# Substitutions in a minibinder against ACYPI004324

The target is the ACYPI004324 protein from Aphidomorpha.

Target sequence: MEEDKGGITFVNCIGSDINIFKKLPYEDNYECETCLLYDEPEYHIDDPEYVNTTWKFFDNITKRYLLGNGKEIFHYQKYECPPLIVKINTPLYTLQELCKYTISTRLLFNNISNTEIDEMELPEQFKTDIKSCVQKLEERYEADEDNCNQDWTVYHEEEYH

Starting binder sequence: NALTERDYKGLRKIAALEAKLRAKLGGRSAAESNERKLAKLKARLAEADNSFERWKIIIRIIRLLKIMIKKA

Here is the predicted structure of the unmutated complex.
Amino acid sequence: MEEDKGGITFVNCIGSDINIFKKLPYEDNYECETCLLYDEPEYHIDDPEYVNTTWKFFDNITKRYLLGNGKEIFHYQKYECPPLIVKINTPLYTLQELCKYTISTRLLFNNISNTEIDEMELPEQFKTDIKSCVQKLEERYEADEDNCNQDWTVYHEEEYH
Amino acid sequence: NALTERDYKGLRKIAALEAKLRAKLGGRSAAESNERKLAKLKARLAEADNSFERWKIIIRIIRLLKIMIKKA
């Protein structure tokens, strides 16, 4: 089906699932608009009412921010035909950062304890950095599991009857 | 590769959210793109072979279901 389309298309250019978050101009908080799976990477919005929204993007595995056309916060300012393409990519990490994040994910994946990390034949500063990174990653997953809100720094559920 | 307590808790939450979605839709269909994403995530969950992979996928399914409920 061929249609004249305008608006905005978000494209997941990374090899993992991501979440995209939208904020309306008169609101204070971001809400998750949708996820982009690695094997269904495009999301198109042809609604002019989405103009003047701002967007943030997060990797669903590492819980780290991503860049939309190179920007951590992307501002959708103008309805266009053909649609504005927003390519979502990882920030440039140093090799040291990439190693740390990759190793930390694998350690969490295998449920490796801090005691087990301490017993590894690795530099002490690296063990310290890895333990911290694993703990932060686990905390992010626990916060998502609680499904509390869009505020990554506070996850509280109020009691309701 | 037995299911953990966390896995059962997550699966129960998925079932509860699916029931809530069905009730709110009232016979209507959810958006086709969200139905496809949900089906893909469920297929990935069925193929997961360890607790971490299940945890990742369960969280994603829960988030998608909450989005679908909000938009229903």
């Amino acid at each position: 089906m061929e249609e004249d389309k305008g608006g905005i298309t978000f494209v997941n250019c990374i090899g993992s699932d991501i979440n995209i978050f939208k904020k309306l101009p008169y609101e204070d908080n971001y809400e998750c608009e949708t996820c982009l799976l690695y094997d269904e990477p495009e999301y198109h919005i042809d609604d002019p009412e989405y103009v003047n929204t701002t967007w943030k993007f997060f990797d669903n595995i590492t819980k780290r921010y991503l860049l939309g056309n190179g920007k951590e916060i992307f501002h959708y300012q103008k309805y266009e035909c053909p649609p504005l393409i927003v390519k979502i990519n990882t920030p440039l990490y140093t090799l040291q950062e990439l190693c740390k994040y990759t190793i930390s994910t694998r350690l969490l994946f295998n449920n490796i304890s801090n005691t087990e990390i301490d017993e590894m034949e690795l530099p002490e500063q690296f063990k310290t950095d890895i333990k911290s990174c694993v703990q932060k990653l686990e905390e992010r997953y626990e916060a998502d599991e609680d499904n509390c809100n869009q505020d990554w720094t506070v996850y509280h559920e109020e009691e309701y009857h | 590769n037995a299911l953990t307590e966390r896995d059962y808790k997550g699966l129960r939450k998925i079932a509860a959210l699916e029931a809530k979605l069905r009730a709110k839709l009232g016979g209507r269909s959810a958006a086709e793109s969200n139905e496809r994403k949900l089906a893909k995530l469920k297929a990935r969950l069925a193929e997961a072979d360890n607790s971490f992979e299940r945890w990742k996928i369960i969280i994603r399914i829960i988030r998608l279901l909450k989005i679908m409920i909000k938009k229903a």

All structures and outcomes here are computed predictions, not measurements, and real binding may differ.

## Contacts around the target's strands

In trial 1, the predicted effect of K37→Q + K71→M on binding is strongly negative. Binder K37, on helix 2, hydrogen-bonds to target T34 and the C35 backbone, while binder K71, on helix 3, forms a salt bridge with target E33. The variant cannot be placed reliably, perhaps because it loses positive charge facing an acidic surface.

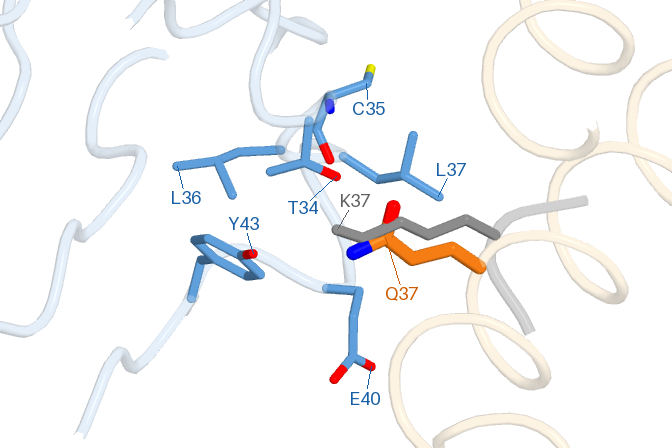
K37→Q beside target T34, C35, L37 and E40, with the old side chain gray, the new one orange and target residues blue. Each close-up shows one of several predicted models, with close polar atoms joined by dashes; the text follows the consensus of the predictions, so the two can differ.

Trial 2 makes the change K66→M + K70→R, and the outcome is a large decline in predicted binding. Binder K66 only grazes target N147, and binder K70 pairs with target E31. The variant has no dependable binding mode, and these contacts do not explain so large a loss.

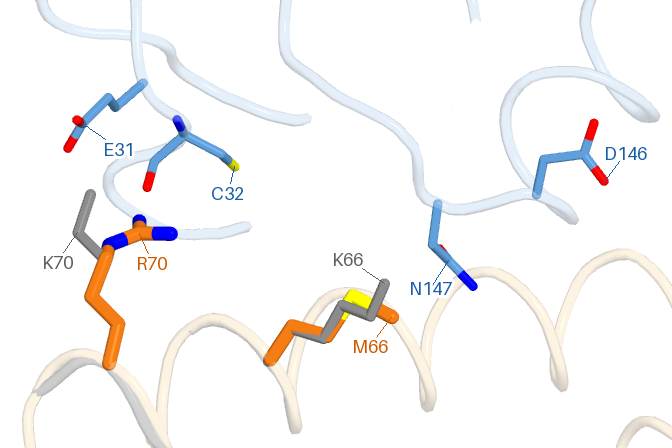
K66→M + K70→R, overlaid on the earlier design's pose, near target E31, C32, D146 and N147.

Relative to the starting design, F52→A + I67→V in trial 3 is predicted to bind far worse. Binder F52 rests against target L108, F109 and Y141, and binder I67 covers target C32, E33 and T34. No trustworthy complex emerges, plausibly because both patches lose nonpolar packing.

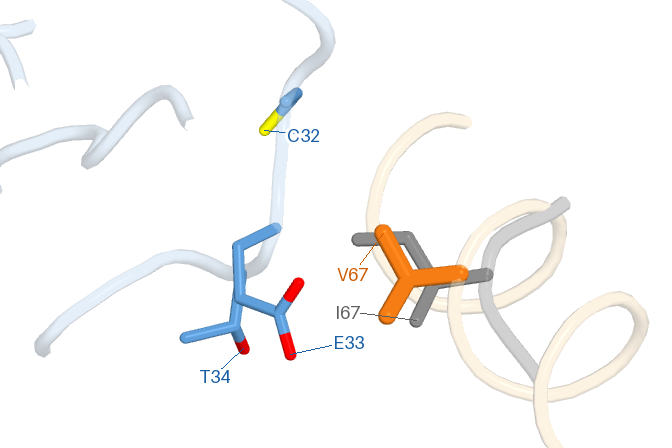
I67→V beside target C32, E33 and T34.

## Helix 3 and the target's charged surface

With K56→D + K70→R in trial 4, predicted affinity rises sharply. Binder D56 keeps the lysine's contact with target Y141 and adds a salt bridge to target K63, possibly turning repulsion into attraction. Binder R70 retains the pairing with target E31 and also hydrogen-bonds to the C32 backbone. Neither substitution can be credited alone, and both are carried forward.

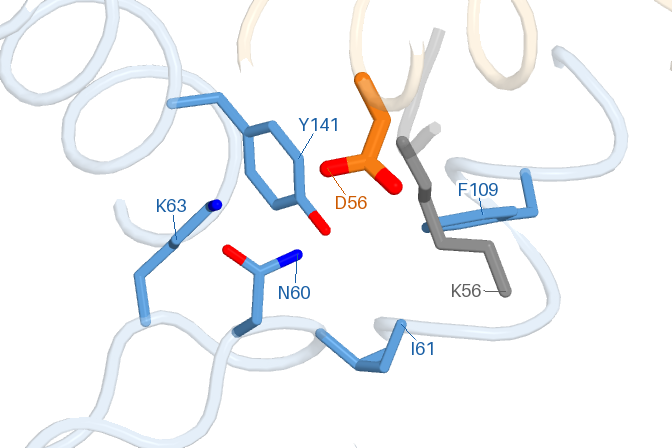
K56→D beside target N60, K63 and Y141.

In trial 5, the computed effect of F52→V + I67→G is strongly negative. The phenylalanine against target L108, F109 and Y141 shrinks, and the side chain covering target C32 and T34 disappears. As in trial 3, placement becomes uncertain, suggesting that at least one site needs hydrophobic bulk. Glycine may also destabilize the helix.

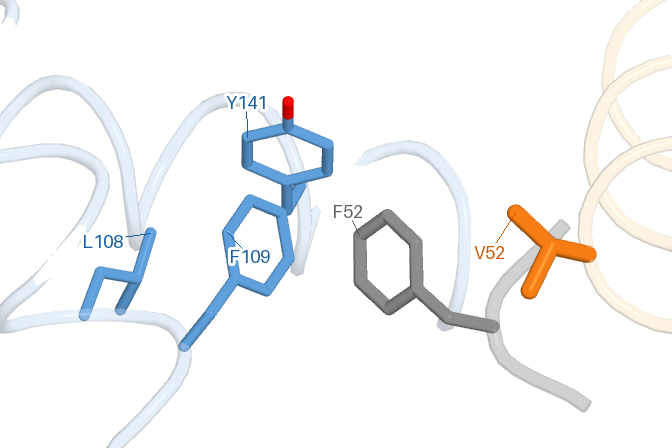
F52→V beside target L108, F109 and Y141.

Trial 6 introduces D56→E + R63→W, and modelled binding declines steeply. Binder R63 pairs with target D144 and hydrogen-bonds to target N147, whereas tryptophan gives up both and lies against target F21, C32 and Y155. Binder E56 touches target I61 and lacks the bridge to target K63. The new packing apparently cannot replace the polar contacts.

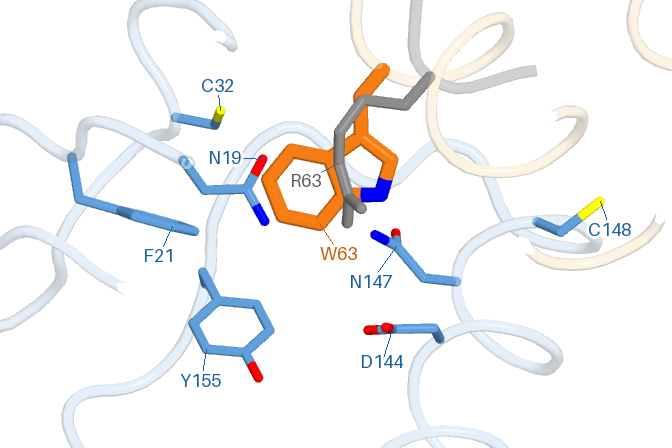
R63→W among target F21, C32, D144, N147 and Y155.

Relative to the best design so far, R60→Q in trial 7 is expected to bind better. The arginine's salt bridge to target D17 gives way to a hydrogen bond with target N19, and binder L41 and R63 gain packing against target L37 and N19, respectively. A shorter, neutral side chain may let its neighbours settle closer. Q60 is kept.

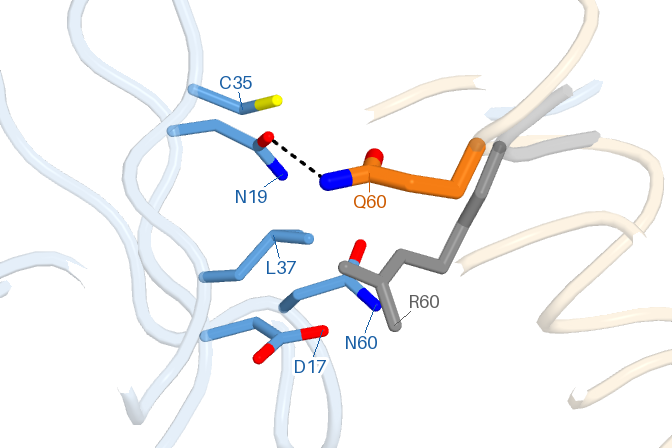
R60→Q beside target D17, N19 and N60.

With R6→K + K71→R in trial 8, predicted affinity falls. Binder K6 forms a salt bridge with target E145, which the arginine hardly reaches. Binder R71 still engages target E33 but lacks the lysine's hydrogen bond to target Y43. That loss may contribute, although the substitutions are not tested separately.

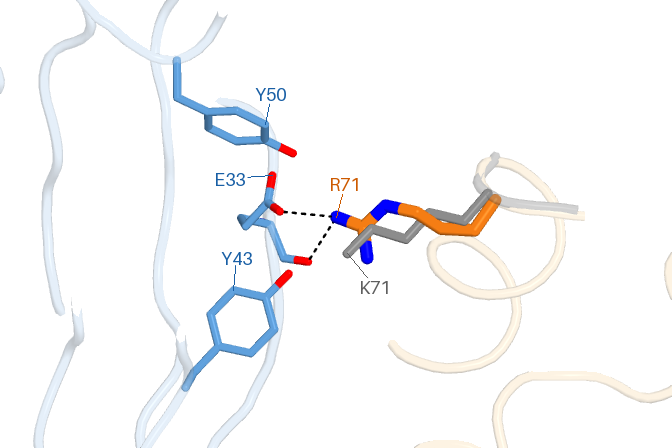
K71→R beside target E33, Y43 and Y50.

In trial 9, the modelled effect of K37→R + R63→K is negative. At binder position 37, arginine reaches the backbone of target E42 but loses the bond to target T34 and the bridge to target E40. At binder position 63, lysine still pairs with target D144 but no longer lies against target N19, C32 and C148. Charge is conserved, so shape probably matters.

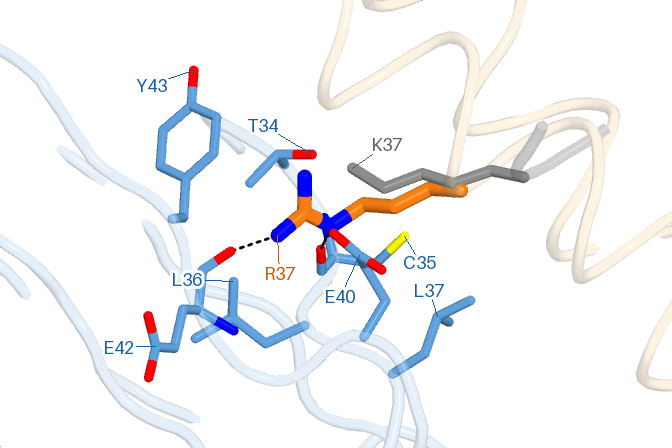
K37→R beside target T34, C35, E40 and E42.

Trial 10 makes the change S33→R + D56→S, and predicted binding is essentially unchanged. Binder position 33, previously without a steady contact, now pairs with target E40 and bonds to the E42 backbone. Binder S56 keeps the hydrogen bond to target Y141 but loses the links to target N60 and K63. Gains and losses may cancel, or both may be minor. Neither substitution is kept.

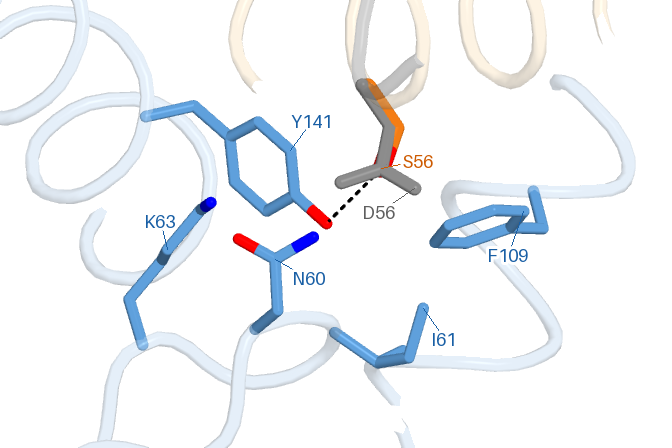
D56→S beside target N60, K63 and Y141.

## The target's E138–T153 helix and loop, and the helix 2 contacts

Compared with the best design so far, I62→K + K66→L in trial 11 is predicted to bind better. Binder K62 preserves the packing against target C148 and adds a hydrogen bond to target N149. Binder L66 trades a bond to the target C148 backbone for packing across C148, D151 and T153. On helix 1, binder K13 and K20 gain contacts with target N149 and D151, respectively, suggesting a closer fit along this stretch. Both substitutions are carried forward.

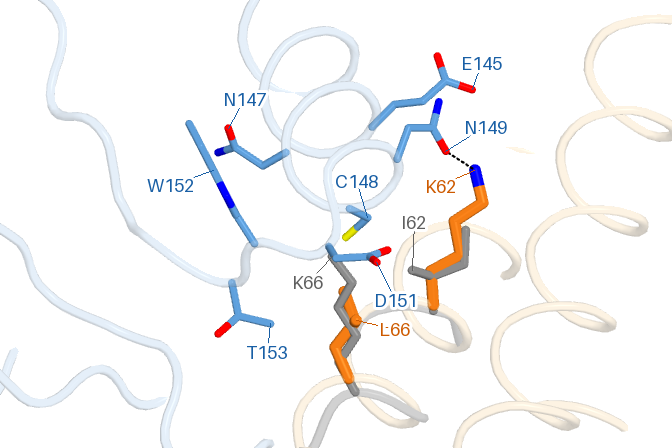
I62→K + K66→L beside target C148, N149, D151 and T153.

With K37→T + K62→M in trial 12, computed affinity falls sharply. Binder K37 engages target C35, L37 and E40, and binder K62 bonds to target N149. The variant has no reliable placement. Threonine is presumably too short for the first set of contacts, and methionine's side chain cannot donate a hydrogen bond.

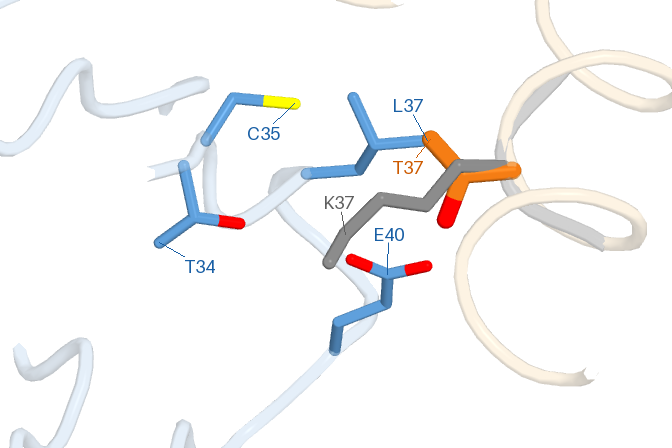
K37→T, overlaid on the earlier design's pose, near target T34, C35, L37 and E40.

In trial 13, the predicted effect of R44→V + W55→S is strongly negative. Binder R44 pairs with target D17 and leans on target Y38, while binder W55 spans target E138, Y141, E142 and E145. No credible complex forms in the prediction, plausibly because the small replacements supply neither the charge nor the broad surface.

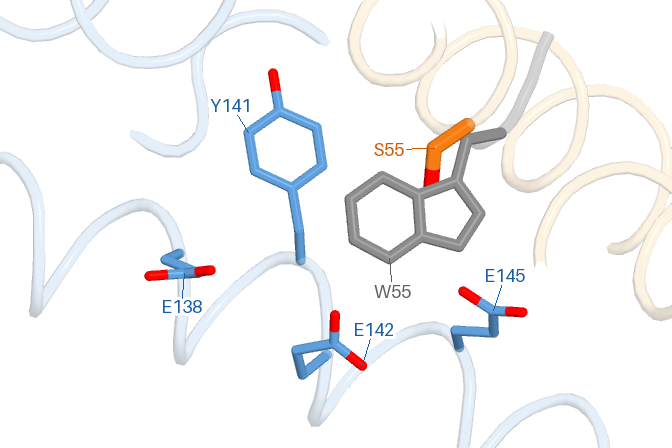
W55→S beside target E138, Y141, E142 and E145.

Trial 14 introduces F52→Q + L66→A, and the expected outcome is a decline in binding. Of the phenylalanine's target partners L108, F109 and Y141, glutamine keeps only F109. Alanine loses the leucine's packing and merely brushes target W152 and T153. The binder also shifts, consistent with weaker hydrophobic anchoring.

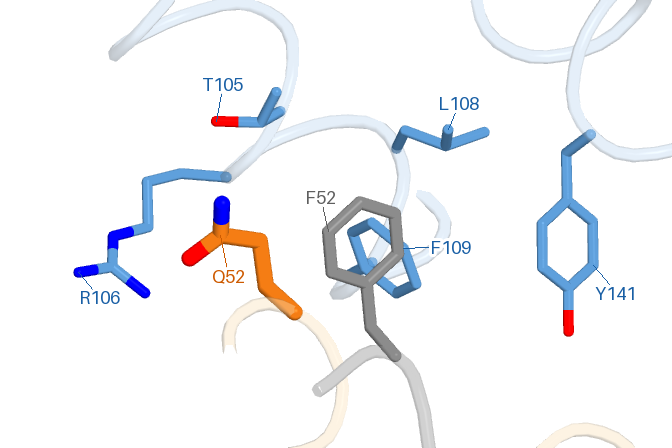
F52→Q beside target L108, F109 and Y141.

Relative to the best design so far, K13→Q in trial 15 is predicted to bind worse. The lysine bonds to the backbone of target N149 and pairs with target D151, whereas glutamine only skims target N149 and W152. Binder K20 also loses its bridge to target D151. This single substitution suggests that positive charge helps hold helix 1 against the loop.

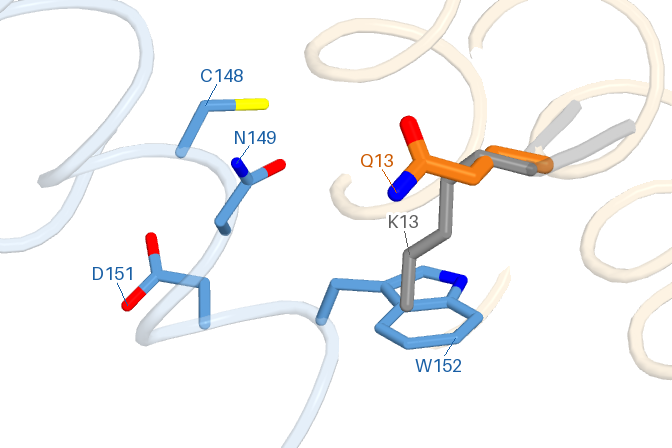
K13→Q beside target N149, D151 and W152.

With I59→M + L66→K in trial 16, modelled affinity falls. Binder M59 touches target Y141, D144 and E145, as isoleucine does. Binder K66 bonds to target N149 but gives up the packing against target D151 and T153, and binder K13 and K20 lose their bridges to target D151. The contacts point toward position 66, without excluding position 59.

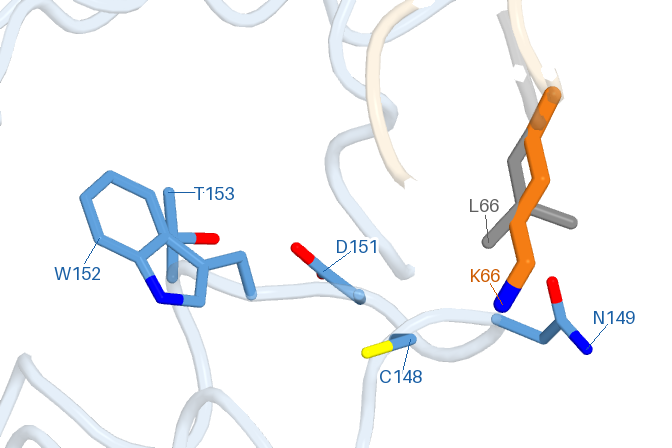
L66→K beside target C148, N149, D151 and T153.

## The whole interface

The best design overall comes from trial 11. It carries K56→D + R60→Q + I62→K + K66→L + K70→R and is predicted to bind far better than the starting design, with a confidently modelled interface.

Final binder sequence: NALTERDYKGLRKIAALEAKLRAKLGGRSAAESNERKLAKLKARLAEADNSFERWDIIIQIKRLLLIMIRKA

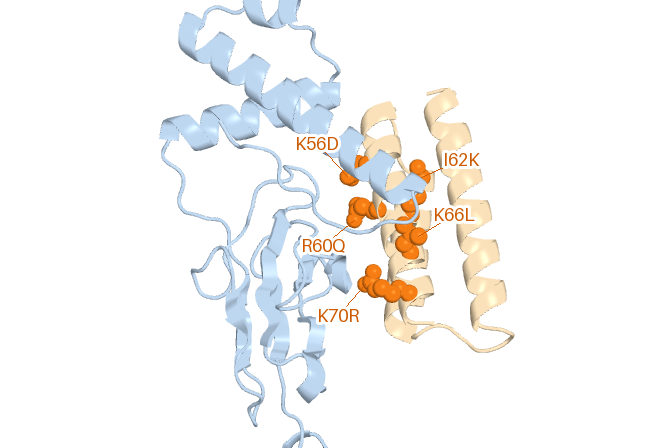
The final complex, with the target pale blue, the binder pale orange and side chains that differ from the start as orange spheres.

The predictions favor large hydrophobic side chains along binder helix 3: F52 against target L108, F109 and Y141, W55 along target E138–E145, L66 across target C148, D151 and T153, and I67 on target C32–T34.

Around these, they favor basic side chains facing the target's acids. Binder K13 and K20 meet target D151, and binder K37, R44, R63, R70 and K71 meet target E40, D17, D144, E31 and E33, respectively. Binder K62 adds a hydrogen bond to target N149. Positive charge is not preferred everywhere, however. Binder position 60 does better with glutamine, and position 56, near target K63, appears to suit a short acidic or polar residue.

The predictions argue against shrinking the hydrophobic anchors, removing the charge at binder positions 13 and 37, or assuming that lysine and arginine are interchangeable at binder positions 37, 63 and 71. Only the preferences for Q60 and K13 rest on single substitutions, and the others are inferred from paired changes and modelled contacts.